Editing a nanobody against the exodeoxyribonuclease V alpha subunit

The target is the exodeoxyribonuclease V alpha subunit from Pseudomonadota, possibly a single domain of it: MKTSSNLPHNTDHPQEKLQGSVERVTFHSESSGFCVLRVKVKGQRELITVIGSAASATAGEYIDCLGFWVNDRQHGQQFKTVSIKIVPPTTAKAV

The starting nanobody, numbered sequentially along the chain rather than by an antibody scheme: EVQLVESGGGLVQAGGSLRLSCVASGITIESSLLAWYRQPPGNERDWVATIWESFIDYADSVKGRFTVSRDNAKNTLYLQMNSLEPEDTATYYCWDAFSDIWGQGTLVTVSS

In silico complex, binder last:
């Protein structure tokens, strides 16, 4: 990977995958793409806060993310993304 | 428990300035994603400004007139509103995105 980053977490930490449906778009800046999503993830009882960048963000969409988990003392478990891909779910296409 | 308390609203003439405060408890605003929203009378709540770490963004209607900032020592979010117009009349709310908690709001009335 060619990067000029001085932060090792992008290169030294294995990126993890997170897939789920967007339950709510908490915030989305259309100009920068910055977004905060609440995502329903199979096997998780609570919605997962996903932070990243996407050109569009819509509730009901299925997303495939690469990134890593962050445990914030006051906000709990969050998933900070390196990439977010919007993938149409089979059920949404059939509607 | 997270609480957000807005203050600083009031009646101001067009062209004037006003500074709103949002005092937080139960969170540390330094690591939070915080935003200002406003609800004009009889209308829906509109986004005004967002601050998170070094990221700051504004609605087009307030760019150049409003400035969001924070004082981490006082755990307080600010909205400096300059060159106020009657269209800025609204109840202003602060919001913490990560907890999804809103303040109770502070009313700003701009008269000509």
């Amino acid at each position: 990977m060619k990067t000029s980053s001085n932060l090792p977490h992008n290169t030294d930490h294995p990126q993890e995958k997170l897939q789920g449906s967007v339950e709510r778009v908490t915030f989305h800046s259309e100009s920068s793409g910055f977004c905060v999503l609440r995502v329903k993830v199979k096997g998780q009882r609570e919605l997962i806060t996903v932070i990243g960048s996407a050109a569009s963000a819509t509730a009901g969409e299925y997303i495939d993310c690469l990134g890593f988990w962050v445990n914030d003392r006051q906000h709990g478990q969050q998933f900070k993304t390196v990439s977010i891909k919007i993938v149409p779910p089979t059920t949404a296409k059939a509607v | 428990e997270v609480q957000l308390v807005e203050s600083g609203g009031g009646l101001v003439q067009a062209g004037g300035s006003l500074r709103l405060s949002c005092v937080a408890s139960g969170i540390t605003i330094e690591s939070s994603l915080l935003a200002w929203y406003r609800q004009p009378p009889g209308n829906e709540r509109d986004w005004v400004a967002t601050i998170w770490e070094s990221f700051i963004d504004y609605a087009d209607s307030v760019k150049g007139r409003f400035t969001v900032s924070r004082d981490n020592a006082k755990n307080t979010l600010y909205l400096q509103m300059n060159s106020l117009e009657p269209e800025d009349t609204a109840t202003y709310y602060c919001w913490d995105a990560f907890s999804d908690i809103w303040g109770q709001g502070t009313l700003v009335t701009v008269s000509s």

All structures and binding effects described here are predicted by computer, not measured in a laboratory.

1. Q: What do S54T and F55W, made together in the binder's CDR2, do to the starting design?

A: The mutant ranks about the same. Threonine adds a methyl group and tryptophan enlarges an aromatic ring, but neither the starting design nor the mutant settles into a reliable position on the target, so there are no contacts to compare. The starting design remains the running best.

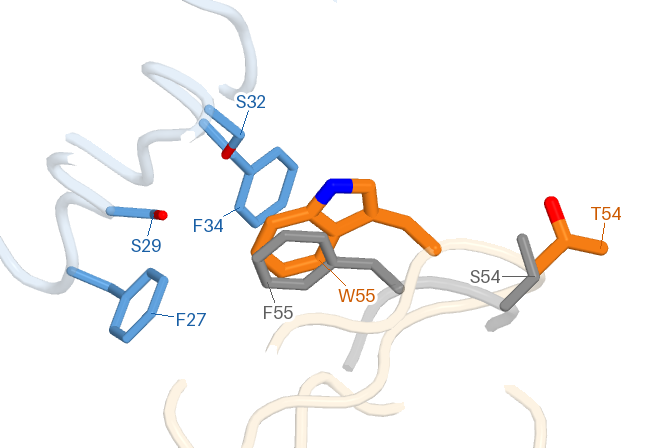
Binder edits S54T and F55W beside target F27, S29, S32 and F34, with old side chains in gray, new ones in orange and target residues in blue. These views use one predicted model apiece and draw its polar contacts as dashes; the text counts only contacts that most of the models share.

2. Q: How does the binder respond to A97Q in CDR3?

A: It is a poorer predicted binder. A small methyl side chain gives way to a longer, polar one. The placement on the target is uncertain both before and after, so no particular contact can be blamed. The binder keeps A97.

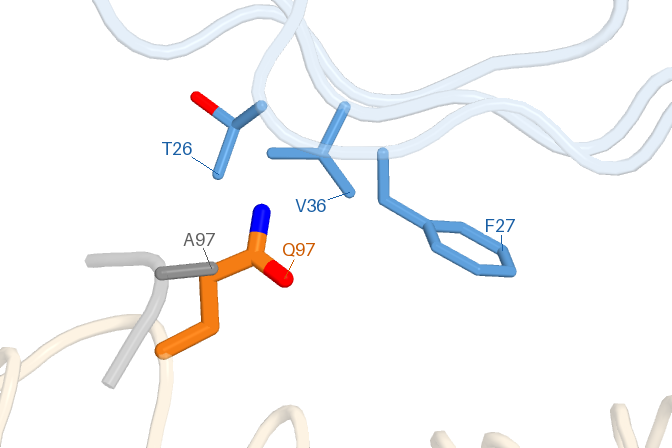
Binder edit A97Q with target T26, F27 and V36.

3. Q: What follows from I27G, which removes a side chain from the binder's CDR1?

A: The modelled interaction gets stronger, and this mutant becomes the running best. The complex now has a credible arrangement, in which binder G27 just grazes Q74 in a target loop. So faint a contact hardly explains the gain. Glycine allows backbone shapes that isoleucine disfavors, so it may let CDR1 fit the target more easily.

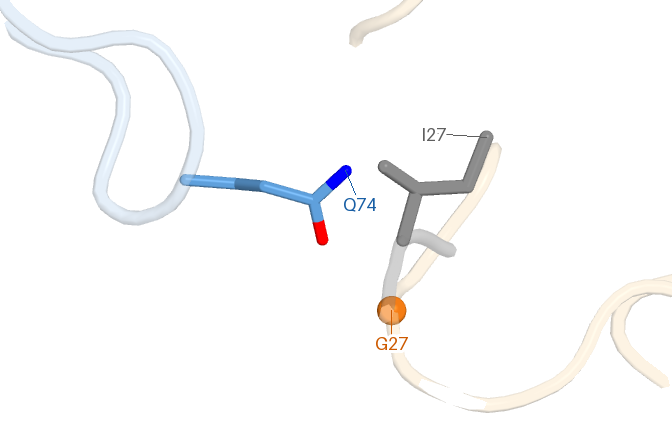
Binder edit I27G with target Q74.

4. Q: How does S32Q, also in the binder's CDR1, compare with the running best?

A: It ranks worse. Binder S32 makes only glancing contact with target H75, and with glutamine there the complex loses its well-defined arrangement. The longer side chain may be hard to accommodate beside this target loop, though the contacts do not establish that. The serine stays.

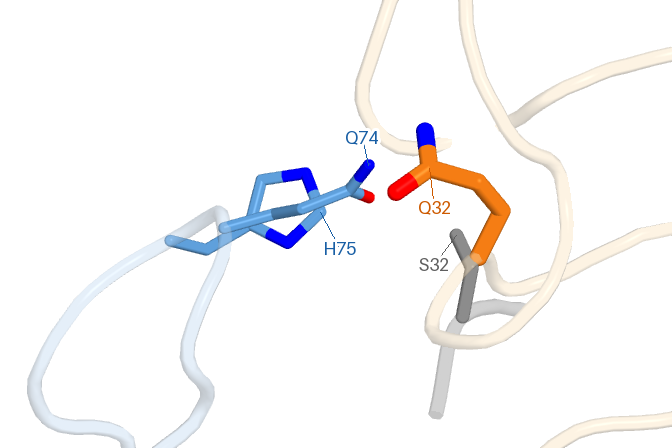
Binder edit S32Q with target Q74 and H75.

5. Q: What is the effect of D57Q in the binder's CDR2?

A: The predicted effect is strongly negative. Binder D57 forms hydrogen bonds with target S29 and S31, at the end of a strand and in the loop that follows, whereas the mutant cannot be placed with confidence. Glutamine can also form hydrogen bonds, but it is longer and uncharged, and probably a poorer match for these serines. The edit is dropped.

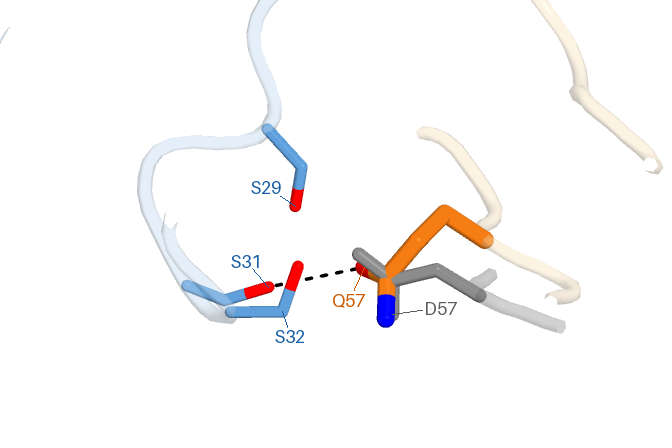
Binder edit D57Q with target S29, S31 and S32.

6. Q: What happens with D57G at the same position?

A: This mutant is expected to be a much weaker binder. Glycine has no side chain to bond with target S29 and S31, and the docking again becomes uncertain. Since both a longer residue and a smaller one fare badly, the aspartate's own polar contacts seem to help hold the binder in place at this stage. D57 is retained.

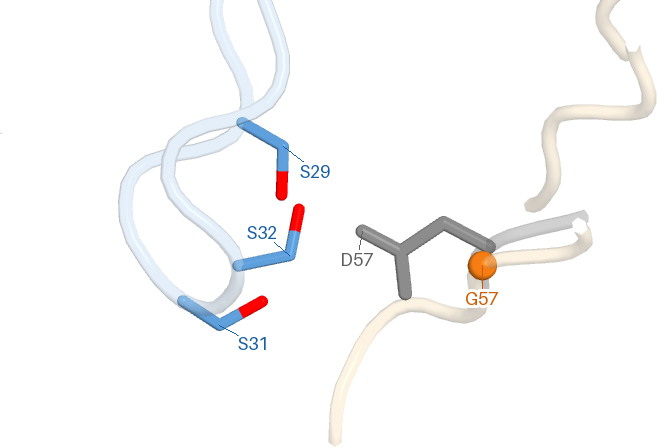
Binder edit D57G with target S29, S31 and S32.

7. Q: How does the design fare with T50N in the binder's CDR2?

A: It ranks far worse. Binder T50 rests against F27, an aromatic residue on a target strand, while the asparagine mutant has no dependable binding arrangement. Threonine offers a methyl group that suits a nonpolar ring, and the more polar asparagine probably serves less well. The running best still carries I27G alone.

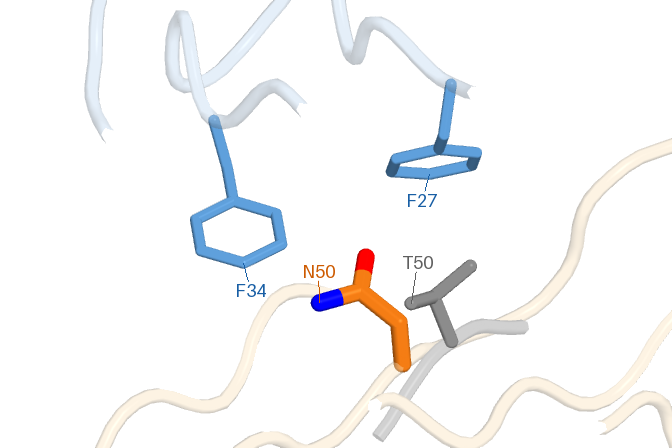
Binder edit T50N with target F27 and F34.

8. Q: What comes of placing two tyrosines in the binder's CDR2, W52Y and F55Y?

A: The mutant is a better predicted binder, and both edits are carried forward. Binder W52 lies against target F34, I51 and K80. Y52 keeps the contacts with F34 and I51 and forms a hydrogen bond with K80. Binder F55 touches target S32 and F34, while Y55 stays against F34 and forms a hydrogen bond with that serine.

Tyrosine plausibly suits both places because its ring covers nonpolar surface while its hydroxyl reaches a polar neighbor. As the edits come together, neither can be given the credit alone.

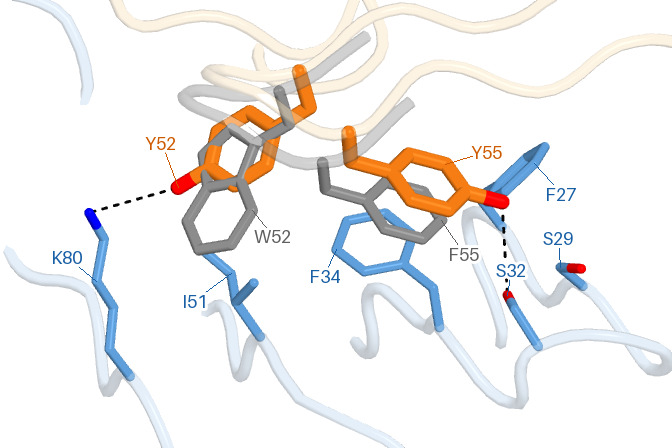
Binder edits W52Y and F55Y with target F27, S32, F34, I51 and K80.

9. Q: What is the result of combining L33F in the binder's CDR1 with D100E in its CDR3?

A: The predicted effect is positive, making this the new running best. Binder L33 touches only target F34, whereas F33 spreads across F27, F34 and V36, a hydrophobic patch on the target's strands. Binder D100 scarcely reaches target R24, but the longer E100 forms salt bridges with R24 and R38 and lies against T26.

Broader nonpolar coverage and better charge pairing could each contribute, and this mutant does not separate them. The gain comes even though binder D57 loses its hydrogen bond to target S29.

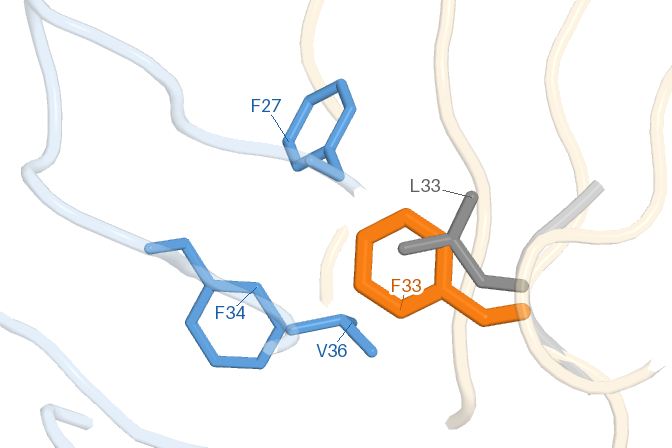
Binder edit L33F with target F27, F34 and V36.

10. Q: What does S31T do in the binder's CDR1?

A: Predicted binding is essentially unchanged. Serine and threonine both carry a hydroxyl, and each forms a hydrogen bond with target D72. The extra methyl group seems to bring neither benefit nor harm. The running best keeps its serine.

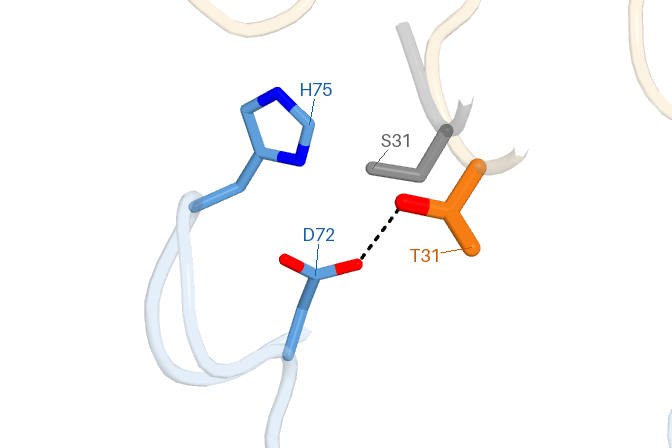
Binder edit S31T with target D72 and H75.

11. Q: How does the pair Y52I and Y55W, in the binder's CDR2, turn out?

A: The modelled interaction gets much weaker. Binder I52 still touches target F34 but gives up the contact with I51 and the hydrogen bond to K80. Binder W55 covers target F27, S29, S32 and F34, yet lacks the tyrosine's hydrogen bond to that S32. Elsewhere, binder D57 regains its bond to target S29, and binder F98 loses contact with target T49.

The wider footprint at position 55 does not appear to make up for what is lost, though the cost cannot be divided between the edits. Both tyrosines stay.

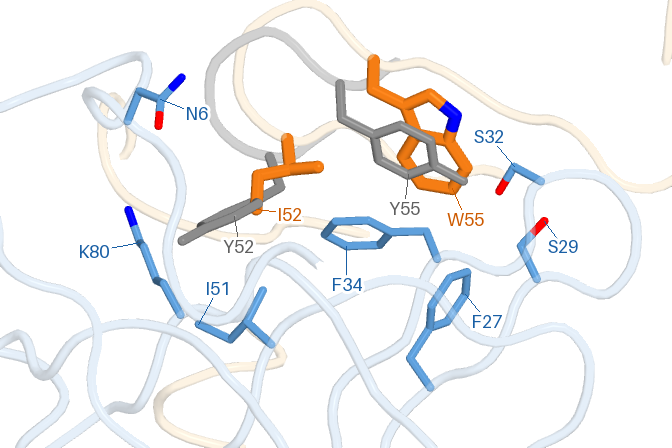
Binder edits Y52I and Y55W with target F27, S29, S32, F34, I51 and K80.

12. Q: What happens when the only edit to the binder is Y52K?

A: The mutant is a far poorer predicted binder. Where Y52 engages target F34, I51 and K80, the lysine makes no lasting contact. It lacks the ring and carries the same charge as K80, both likely drawbacks.

Other contacts shift too. Binder S31 trades its hydrogen bond with target D72 for one with Q74, which binder S32 also bonds to. Binder W95 leaves target F27 and bonds to the backbone of T26, while the backbone of binder A97 loses its bond to target R38. A single edit at position 52 thus affects contacts in both other loops, and it is not kept.

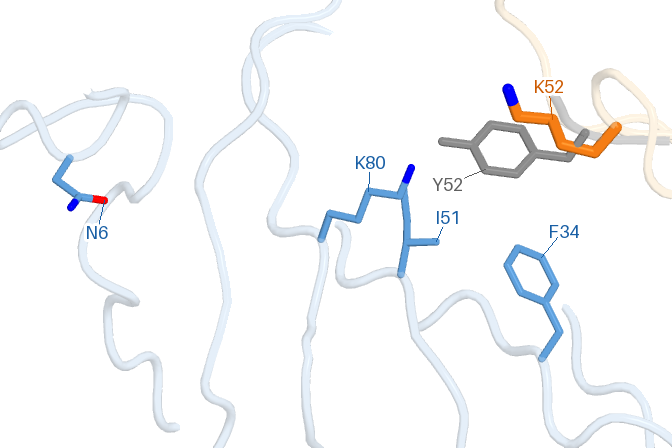
Binder edit Y52K with target F34, I51 and K80.

13. Q: What is the outcome of F33H, which exchanges one ring for another in the binder's CDR1?

A: The design ranks far worse. Binder H33 touches the same target residues as F33, namely F27, F34 and V36, although binder W95 loses its contact with target F27. The likely explanation is chemical: histidine is smaller and more polar, and burying its nitrogens against a hydrophobic patch is costly. F33 remains.

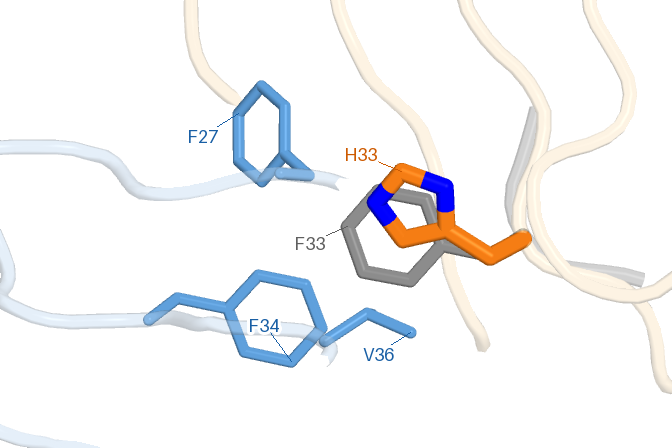
Binder edit F33H with target F27, F34 and V36.

14. Q: What does S99I do in the binder's CDR3?

A: The mutant is expected to be a stronger binder and takes over as the running best. Binder S99 has no consistent partner on the target, and I99 only brushes target H75, which explains little.

The larger changes are nearby. Binder W95 gains a hydrogen bond to the backbone of target T26, and binder A97 settles against T26 and bonds to it through its own backbone. In exchange, W95 leaves target F27, and the backbones of binder A97 and F98 lose their bonds to target R38. Isoleucine may therefore act indirectly, by changing how CDR3 lies along the target strand.

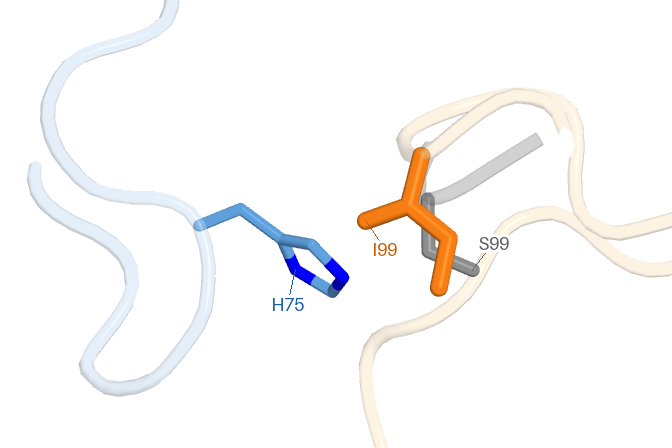
Binder edit S99I with target H75.

15. Q: How do S32W in the binder's CDR1 and Y52F in its CDR2 perform together?

A: The predicted effect is large and negative. Binder F52 keeps the contacts with target F34 and I51 but has no hydroxyl to bond with K80. Binder W32 presses against target H75, where the serine only skims Q74 and H75. Binder D96 gains a hydrogen bond to H75, and I99 sits more firmly against it.

However, the backbone bond from binder T28 to target Q74 is lost, as are the bonds from binder W95 and A97 to target T26. The missing hydroxyl, the added bulk or both could be responsible. Neither edit is kept.

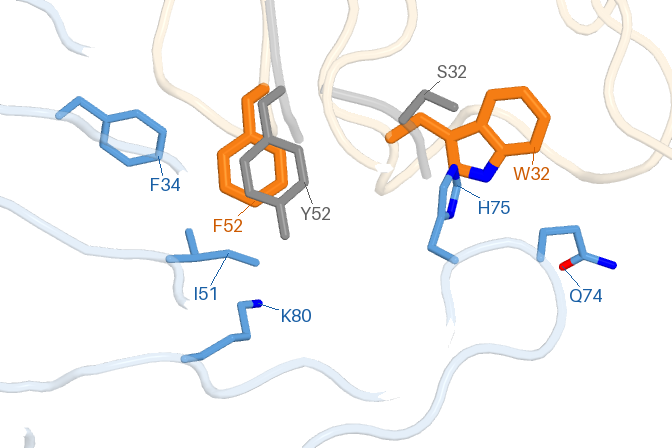
Binder edits S32W and Y52F with target F34, I51, Q74, H75 and K80.

16. Q: What about S32A and Y52R at those same binder positions?

A: The modelled interaction is much weaker. Binder A32 still grazes target H75 but no longer Q74. Binder R52 loses the tyrosine's contacts and brings a positive charge close to target K80, while binder D57 picks up a hydrogen bond to target S31. Repulsion and the loss of the ring would fit the result with Y52K, but a contribution from S32A cannot be excluded. The running best is unchanged.

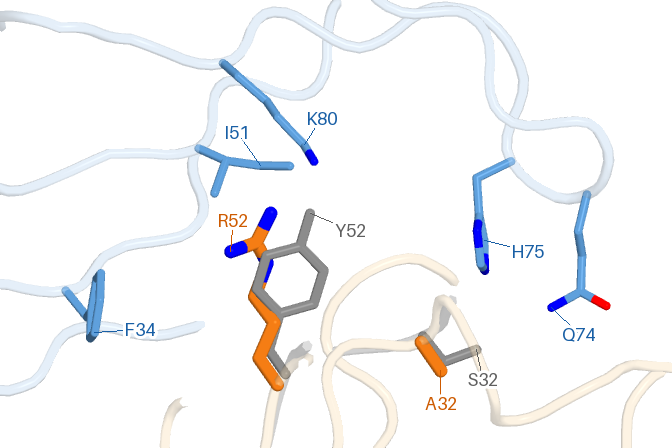
Binder edits S32A and Y52R with target F34, I51, Q74, H75 and K80.

The best design overall is mutant 14, which carries I27G, L33F, W52Y, F55Y, S99I and D100E. It ranks far better than the starting design, and its interface is predicted with confidence.

Final sequence: EVQLVESGGGLVQAGGSLRLSCVASGGTIESSFLAWYRQPPGNERDWVATIYESYIDYADSVKGRFTVSRDNAKNTLYLQMNSLEPEDTATYYCWDAFIEIWGQGTLVTVSS

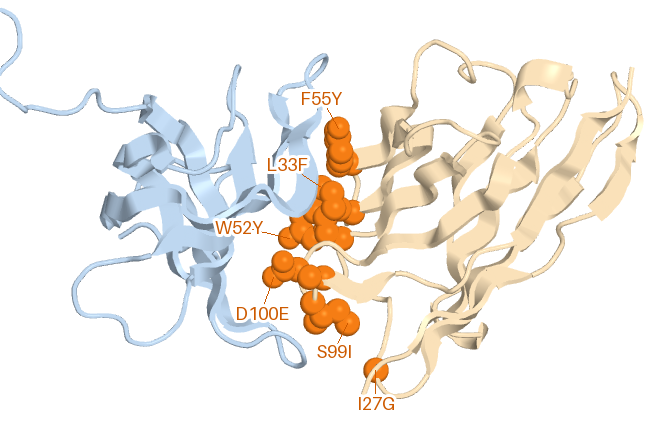
The whole final complex, with the target in pale blue, the binder in pale orange and the side chains that differ from the start as orange spheres.

Against this target, the predictions favor a binder that covers the hydrophobic face of the strands with nonpolar and aromatic side chains. Binder F33 spans target F27, F34 and V36, while T50 and the framework residue W47 also meet target F27. Binder F98, never edited, reaches target V36, T49, I51, H75 and Q78. Tyrosines suit binder positions 52 and 55, with their rings against target F34 and their hydroxyls available to target K80 and S32 respectively.

Around that face, the favored design answers positive charges with acids, pairing binder E100 with target R24 and R38, and binder E53 with target K80. Serine or threonine at binder position 31 bonds to target D72, and the backbone of binder T28 bonds to target Q74. Binder W95 and A97 hold target T26. Glycine at 27 and isoleucine at 99 are favored despite little direct contact, and D57 matters early, although it is not among the final design's main contacts.

The predictions argue against a positive charge at binder position 52, histidine at 33, asparagine at 50, and glutamine or glycine at 57. Less firmly, they discourage larger side chains at 32 and 97.